# Mutating an antibody Fv against a helix-turn-helix protein

A lone tryptophan sits on one of the helices of the target, a helix-turn-helix domain-containing protein from Lactobacillaceae. The site around it mixes aromatic rings with charged side chains.

Target sequence: MDDAEKYLRTRSQQDPEFASDYKQAKLNQQLGYAVWQLRNDMGLSVKDFAVKIGQTEQEVSAMEDGSKELTVKELAQIAEKTQRKINFQFS

Starting antibody Fv: VH: QVHLEESGGGLVKPGGSLRLSCVASGFFFLLLGMSWIRQAPGKGLEWLSYINADGSTISNADSMKGRFTISRDNARSSLYLQVHSLRVEDTAVYYCARDRFNPFDHPPILPHWGQGTLVTVSS VL: QSALTQPPSASGTPGQRVTISCSGSSSNIGSNGVHWYQQLPGTAPKLLIYSNFDRRSGVPDRFSGSRSGTSASLAISGLRSEDEADYYCAAYDSSGDVYVFGTGTKVTVL

Predicted starting complex, target first:
């Protein structure tokens, strides 16, 4: 949306901390959605997925809804426990 | 702590119009989709409309056909519902609700709701 | 599509199990799953169960959900007085690109 892009640009110029926080929030949501997709591809409930990756149900829920910042350690643990590879690139 | 605050309800005559507002805080408003839901007195919940984060996708219940328009203003962290040609059966509490993030999925899961604003349509 | 069908009421005594059914179609519950909301008297609804059986964080495990074909069920075990509320199922309906709530069930604790 032109309105959303305009607001984001203007606010980011006024407040560099807002820009950083927004980018982190967007990344948290994208990674959370990827975790949700992985869990659903495996056909697992939040409870069973939490057991599989060695986390609590609360933590899995927070990952998936984007309210938690996922660490590189946590991503590596998820990949190891689910026998998946992580691929990313800087663009 | 996600917070949603509806306003703009009140008493209106049949045929009248209202603009309902929902101010959001505690999250990055421009990242998440929003919905309006209503509940007539003593009745069940009725989903009305959904708008995605950037406003490019809007879904409306059939009952709203052309009389209600959802919109958002990301600079004000605000969601709106413009209601036209009001009828007595539109009397309800109107809730805004925030969707769970899903960039490609249309069906909302609504973890956060406002307290509602009452619209009374009476002659 | 019209509202998902629920019984208008259900009741139990403290400690009992109460089950609420929700009936839909292949284009909603059958294809897209079901979510459950609790509405305490005078308050806004709150999400309890999403994607058939996943509990929202903070919801006690005595609330459980299930889906079979085009029907769904919410169970409340160990019924408590604070569970007295209206309960709504909900689902995305892909045939109309709409979200549909159930007709609602009032749970009374006797």

All structures and binding outcomes described here were computed, not measured. Binder residues carry the prefix H: (heavy chain) or L: (light chain), target residues carry none, and numbering runs sequentially along each chain. Each variant was made from the best design so far, called the parent.

## R to Q at position H:100

In CDR-H3, H:R100 lay against W36. Compared with the parent, the glutamine variant was predicted to bind about equally well, and it was not kept. Glutamine only grazed E64, which suggests that the arginine's contact with W36 was worth little in this design.

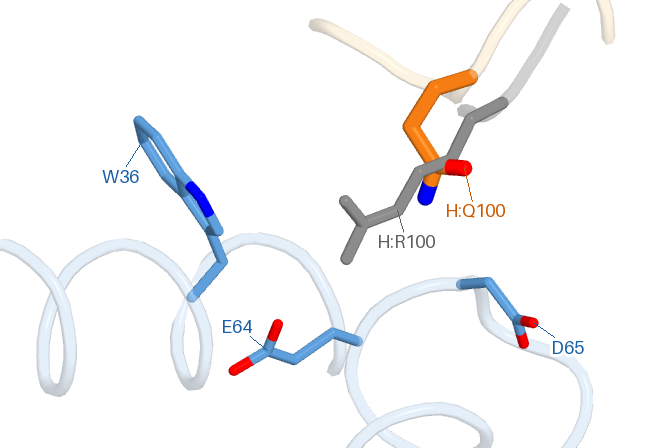
R to Q at position H:100, with the old side chain gray, the new one orange, and target residues W36, E64 and D65 blue. Dashes in these pictures mark polar contacts in a single prediction; the text counts only contacts that most of the models share.

## L to I at position H:30 and F to L at position H:104

H:L30 in CDR-H1 touched Y7 and Y22, while H:F104 in CDR-H3 rested on Y33. In summary, the pair was a predicted improvement, and it became the parent. H:I30 nestled among A4, L8 and Y22, whereas H:L104 made no lasting contact. Isoleucine, branched nearer the backbone, may have fitted this nonpolar patch better, but neither mutation was tested alone.

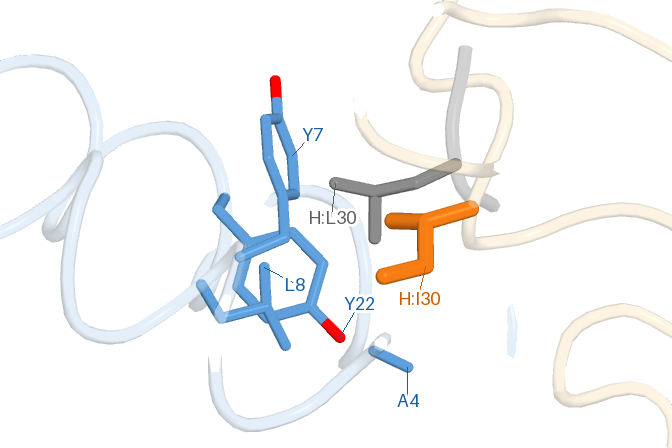
L to I at position H:30, with target residues A4, Y7, L8 and Y22.

## A to P at position H:53 and D to N at position L:54

H:A53 in CDR-H2 had no regular target partner. L:D54 in CDR-L2 formed a salt bridge with R39, touched V46 and hydrogen-bonded to its backbone. Of the two designs, the better predicted binder was the parent.

Asparagine kept the V46 contacts but offered R39 only a hydrogen bond. The pose shifted, adding some contacts while separating H:R100 from E64 and H:F101 from Y33. The lost charge was a plausible cause, although the proline, also without a target partner, may have contributed.

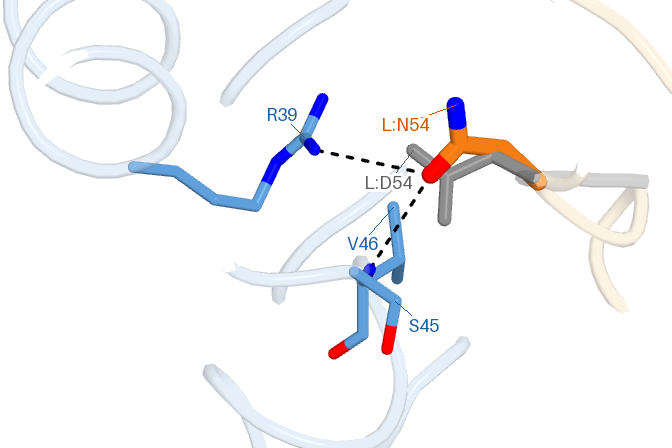
D to N at position L:54, with target residues R39, S45 and V46.

## L to E at position H:31

H:L31 in CDR-H1 sat against Y22, A25 and K26. Relative to the parent, predicted binding with glutamate was far weaker. No reliable pose emerged, so new contacts could not be assigned. Burying a charge against a ring and a methyl group was probably costly, even with a lysine nearby.

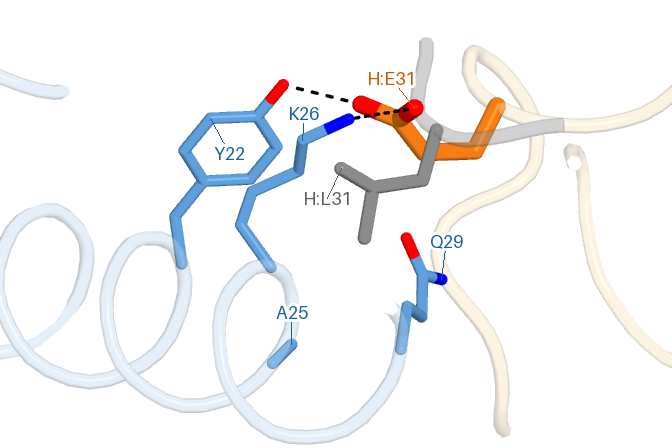
L to E at position H:31, with target residues Y22, A25, K26 and Q29.

## L to I at position H:31 and H to K at position H:106

The same leucine, beside Y22, A25 and K26, was changed together with H:H106, a CDR-H3 residue then lacking stable contact. The computed result was a setback. Isoleucine held Y22 and A25 but traded K26 for Q29, and the lysine found no partner. Leucine's shape may have mattered, though the added positive charge could also have been responsible.

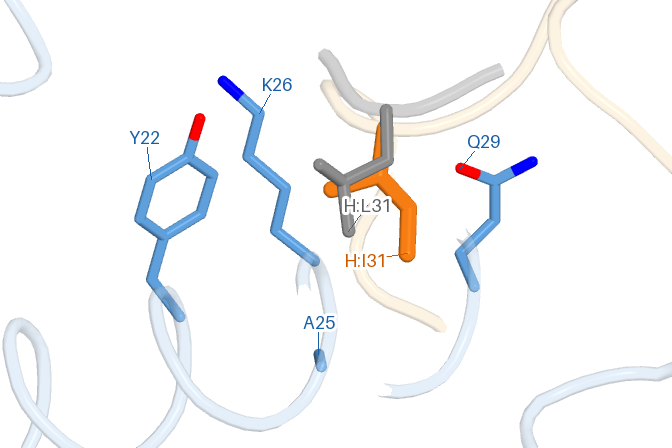
L to I at position H:31, with target residues Y22, A25, K26 and Q29.

## D to V at position L:54

Valine replaced the aspartate that engaged R39 and V46. Between parent and variant, the parent was by far the better predicted binder. The variant could not be placed on the target with confidence. A valine side chain forms neither salt bridges nor hydrogen bonds, which may explain why the loss was larger than in the asparagine variant.

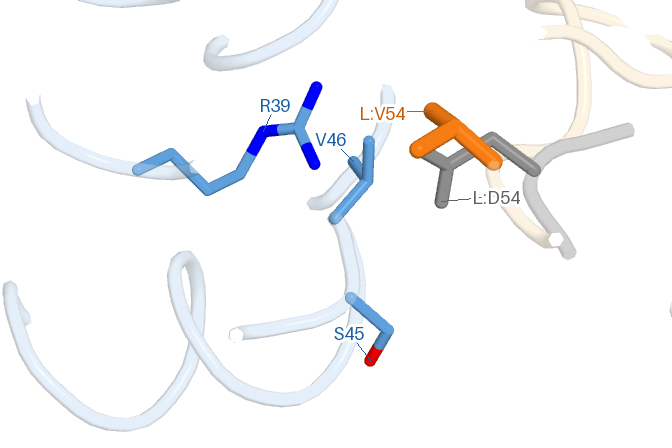
D to V at position L:54, with target residues R39, S45 and V46.

## L to P at position H:32

H:L32 in CDR-H1 merely brushed Q29. Against the parent, the proline variant was predicted to bind more weakly. Proline made no persistent contact, and despite some gains elsewhere, H:I30 lost A4, H:R100 lost E64 and H:F101 lost Y33. Its backbone constraint may have altered how the loops sat.

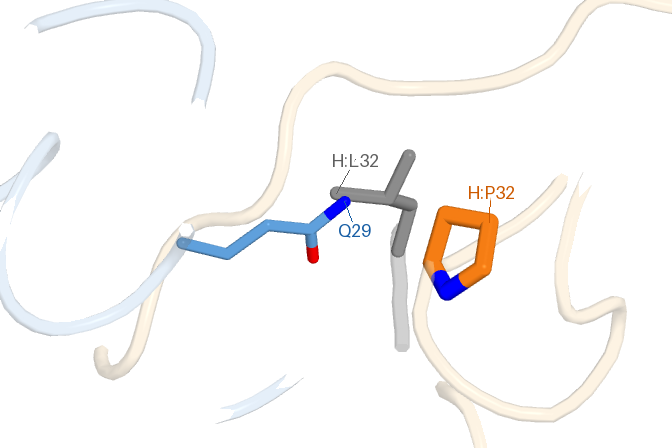
L to P at position H:32, with target residue Q29.

## A to S at position H:53 and F to M at position H:101

H:A53 had no settled contact, whereas H:F101 in CDR-H3 leaned on Y33 and W36. Together, the mutations amounted to a predicted setback. Serine gained no partner and methionine only skimmed Q29 and E64, although H:L31 added a backbone hydrogen bond to Q29. Lost aromatic packing was the likelier cause, but the two effects were not separated.

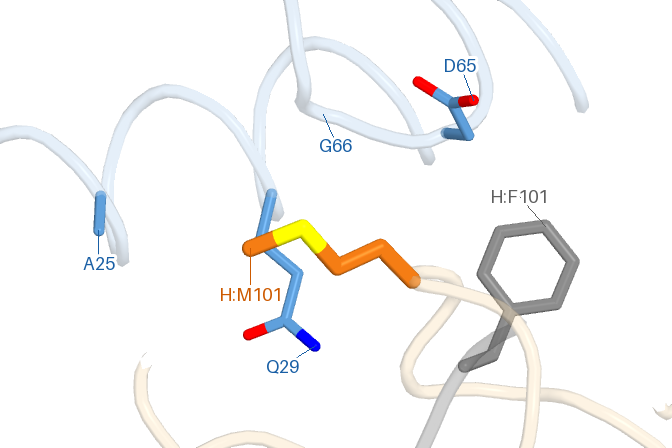
F to M at position H:101, with the old binder laid onto the new pose beside target residues A25, Q29, D65 and G66.

## P to G at position H:103

H:P103 in CDR-H3 made glancing contact with Y33. Of the two designs, the better predicted binder was the variant, which became the parent. Glycine itself did not engage the target, but H:H106 now lay against Y33 and W36. A more flexible backbone probably let the loop bring that histidine to the rings.

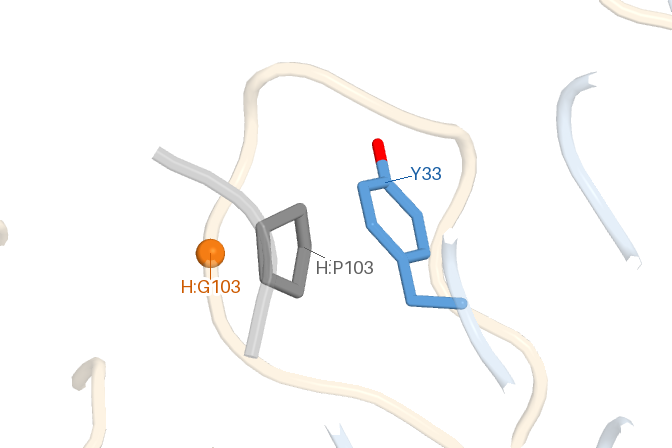
P to G at position H:103, with target residue Y33.

## Y to R at position L:50

The framework residue L:Y50 lightly touched R39, V46, S61 and E64. Set against the parent, the arginine variant showed far weaker computed binding. Its new positive charge lay near R39, so repulsion was the likely reason.

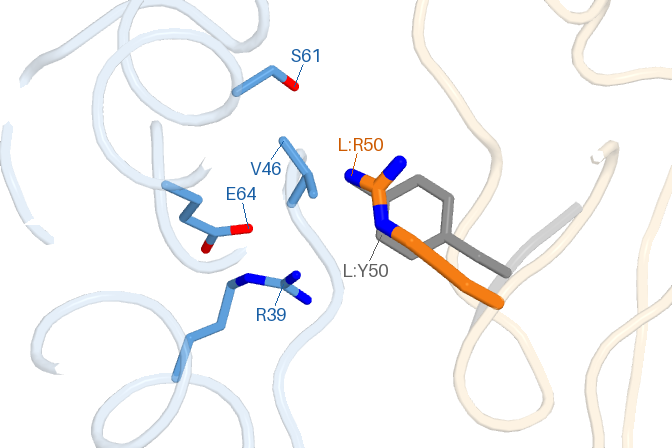
Y to R at position L:50, with target residues R39, V46, S61 and E64.

## R to L at position H:100 and H to E at position H:106

In this parent, H:R100 formed salt bridges with E64 and D65 despite lying near R39, and H:H106 contacted Y33 and W36. Overall, the pair was a large predicted setback.

Leucine touched D65 without pairing with its charge, glutamate stayed against both rings, and L:F53 lost L44. The missing salt bridges, an acid on an aromatic surface, or both could account for the result. Glutamine had been tolerated at H:100, but in a design where arginine made neither bridge.

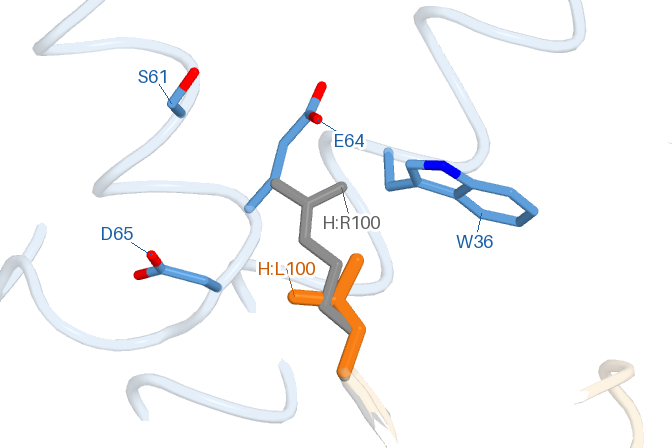
R to L at position H:100, with target residues W36, S61, E64 and D65.

## L to F at position H:32

H:L32 still scarcely reached Q29. Between leucine and phenylalanine, the better predicted binder carried phenylalanine, and this variant became the parent. The ring's own contact with Q29 remained marginal, and L:F53 lost L44. However, H:L31 gained a backbone hydrogen bond to Q29, and H:D105 gained both a backbone hydrogen bond and packing with Y33. Unlike proline, the larger side chain may have supported the neighbouring loops in a favorable arrangement.

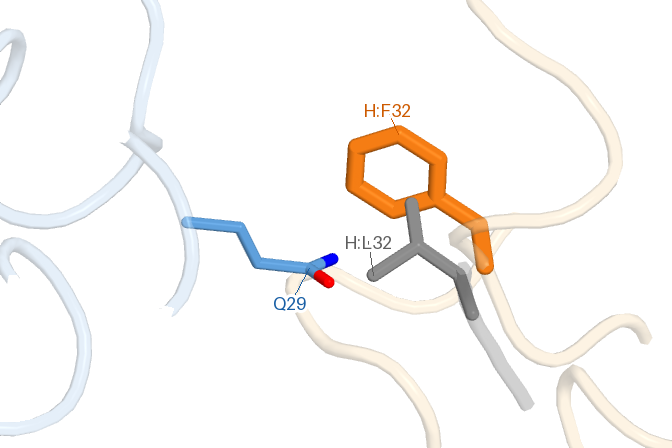
L to F at position H:32, with target residue Q29.

## F to L at position H:28 and F to M at position H:101

H:F28 in CDR-H1 spanned F18, D21, Y22 and A25, while H:F101 met Y33 and W36. Compared with the parent, modelled binding was weaker. Leucine reached only F18, methionine this time kept both aromatic partners, and the H:R100 bridge to D65 and the H:D105 hydrogen bond disappeared. The smaller leucine probably covered its patch less well, though methionine could have shared the blame.

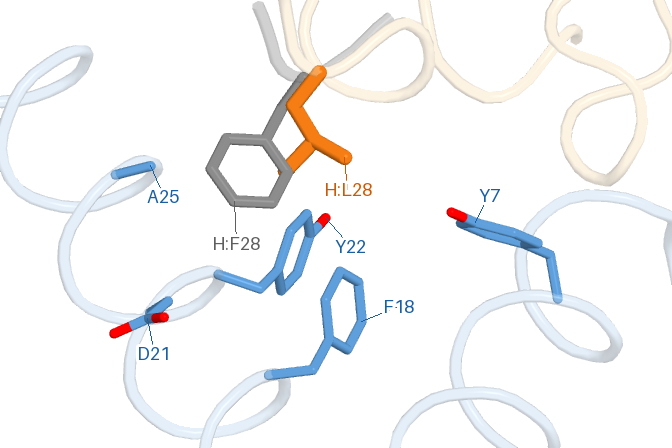
F to L at position H:28, with target residues Y7, F18, D21, Y22 and A25.

## S to Y at position L:51

L:S51 in CDR-L2 just grazed W36. In sum, tyrosine was a predicted setback. It settled against W36, but H:I109 and L:Y50 both lost that residue. The bulky ring apparently displaced contacts worth more than its own.

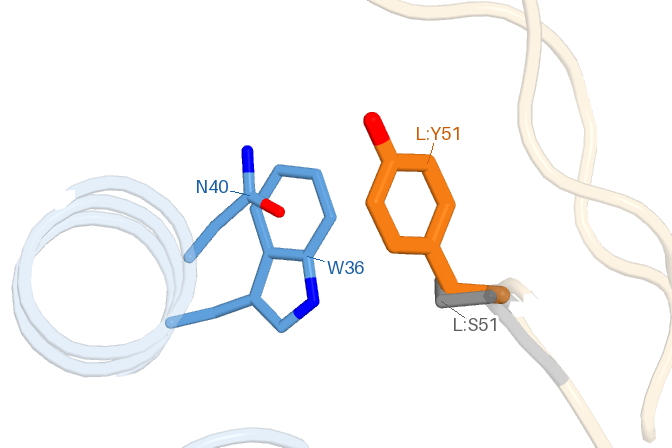
S to Y at position L:51, with target residues W36 and N40.

## I to T at position H:109

H:I109 in CDR-H3 rested against W36. Of parent and variant, the better predicted binder by a wide margin was the parent. Threonine held no contact, H:F101 and L:Y50 also lost W36, and H:D54 came near the like-charged D2. The smaller, polar side chain seems to have undone the hydrophobic cluster around the tryptophan.

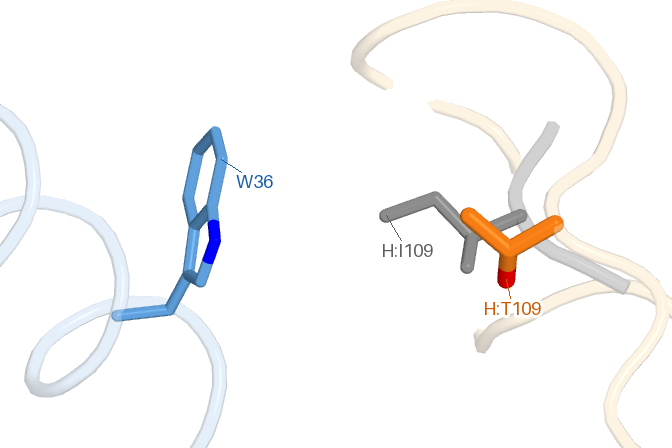
I to T at position H:109, with target residue W36.

## The final design and what the target favors

The best design carried L to I at position H:30, L to F at position H:32, P to G at position H:103 and F to L at position H:104. It was predicted to bind far better than the starting Fv, with a confidently modelled interface.

Final sequence: VH: QVHLEESGGGLVKPGGSLRLSCVASGFFFILFGMSWIRQAPGKGLEWLSYINADGSTISNADSMKGRFTISRDNARSSLYLQVHSLRVEDTAVYYCARDRFNGLDHPPILPHWGQGTLVTVSS VL: QSALTQPPSASGTPGQRVTISCSGSSSNIGSNGVHWYQQLPGTAPKLLIYSNFDRRSGVPDRFSGSRSGTSASLAISGLRSEDEADYYCAAYDSSGDVYVFGTGTKVTVL

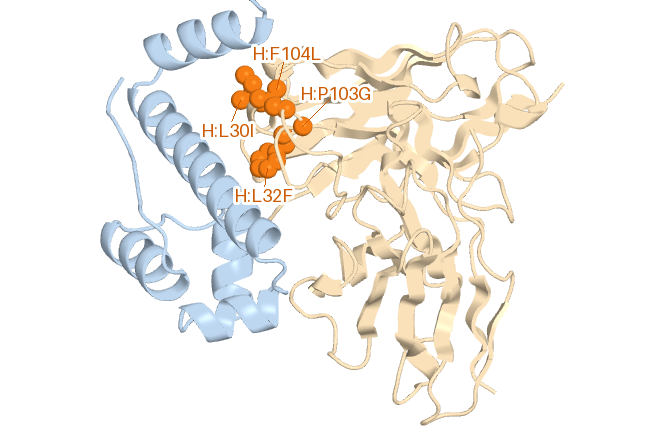
The whole final complex, with the target pale blue, the binder pale orange, and side chains that differ from the start as orange spheres.

The predictions favored hydrophobic cover on two patches. Around Y22, they preferred an aromatic ring at H:28 and aliphatic side chains at H:30 and H:31. Around Y33 and W36, they preferred the cluster of H:F101, H:H106, H:I109 and L:Y50, with a small residue at L:51 leaving it room. Beside these patches they favored complementary charges: aspartate at L:54 for R39 and, less certainly, arginine at H:100 for E64 and D65. Phenylalanine at H:32 and glycine at H:103 appeared to help indirectly, by positioning other residues.

The predictions argued against acids on the hydrophobic patches, an added positive charge beside R39, loss of the aspartate at L:54, proline at H:32, bulk at L:51 and a small polar side chain at H:109.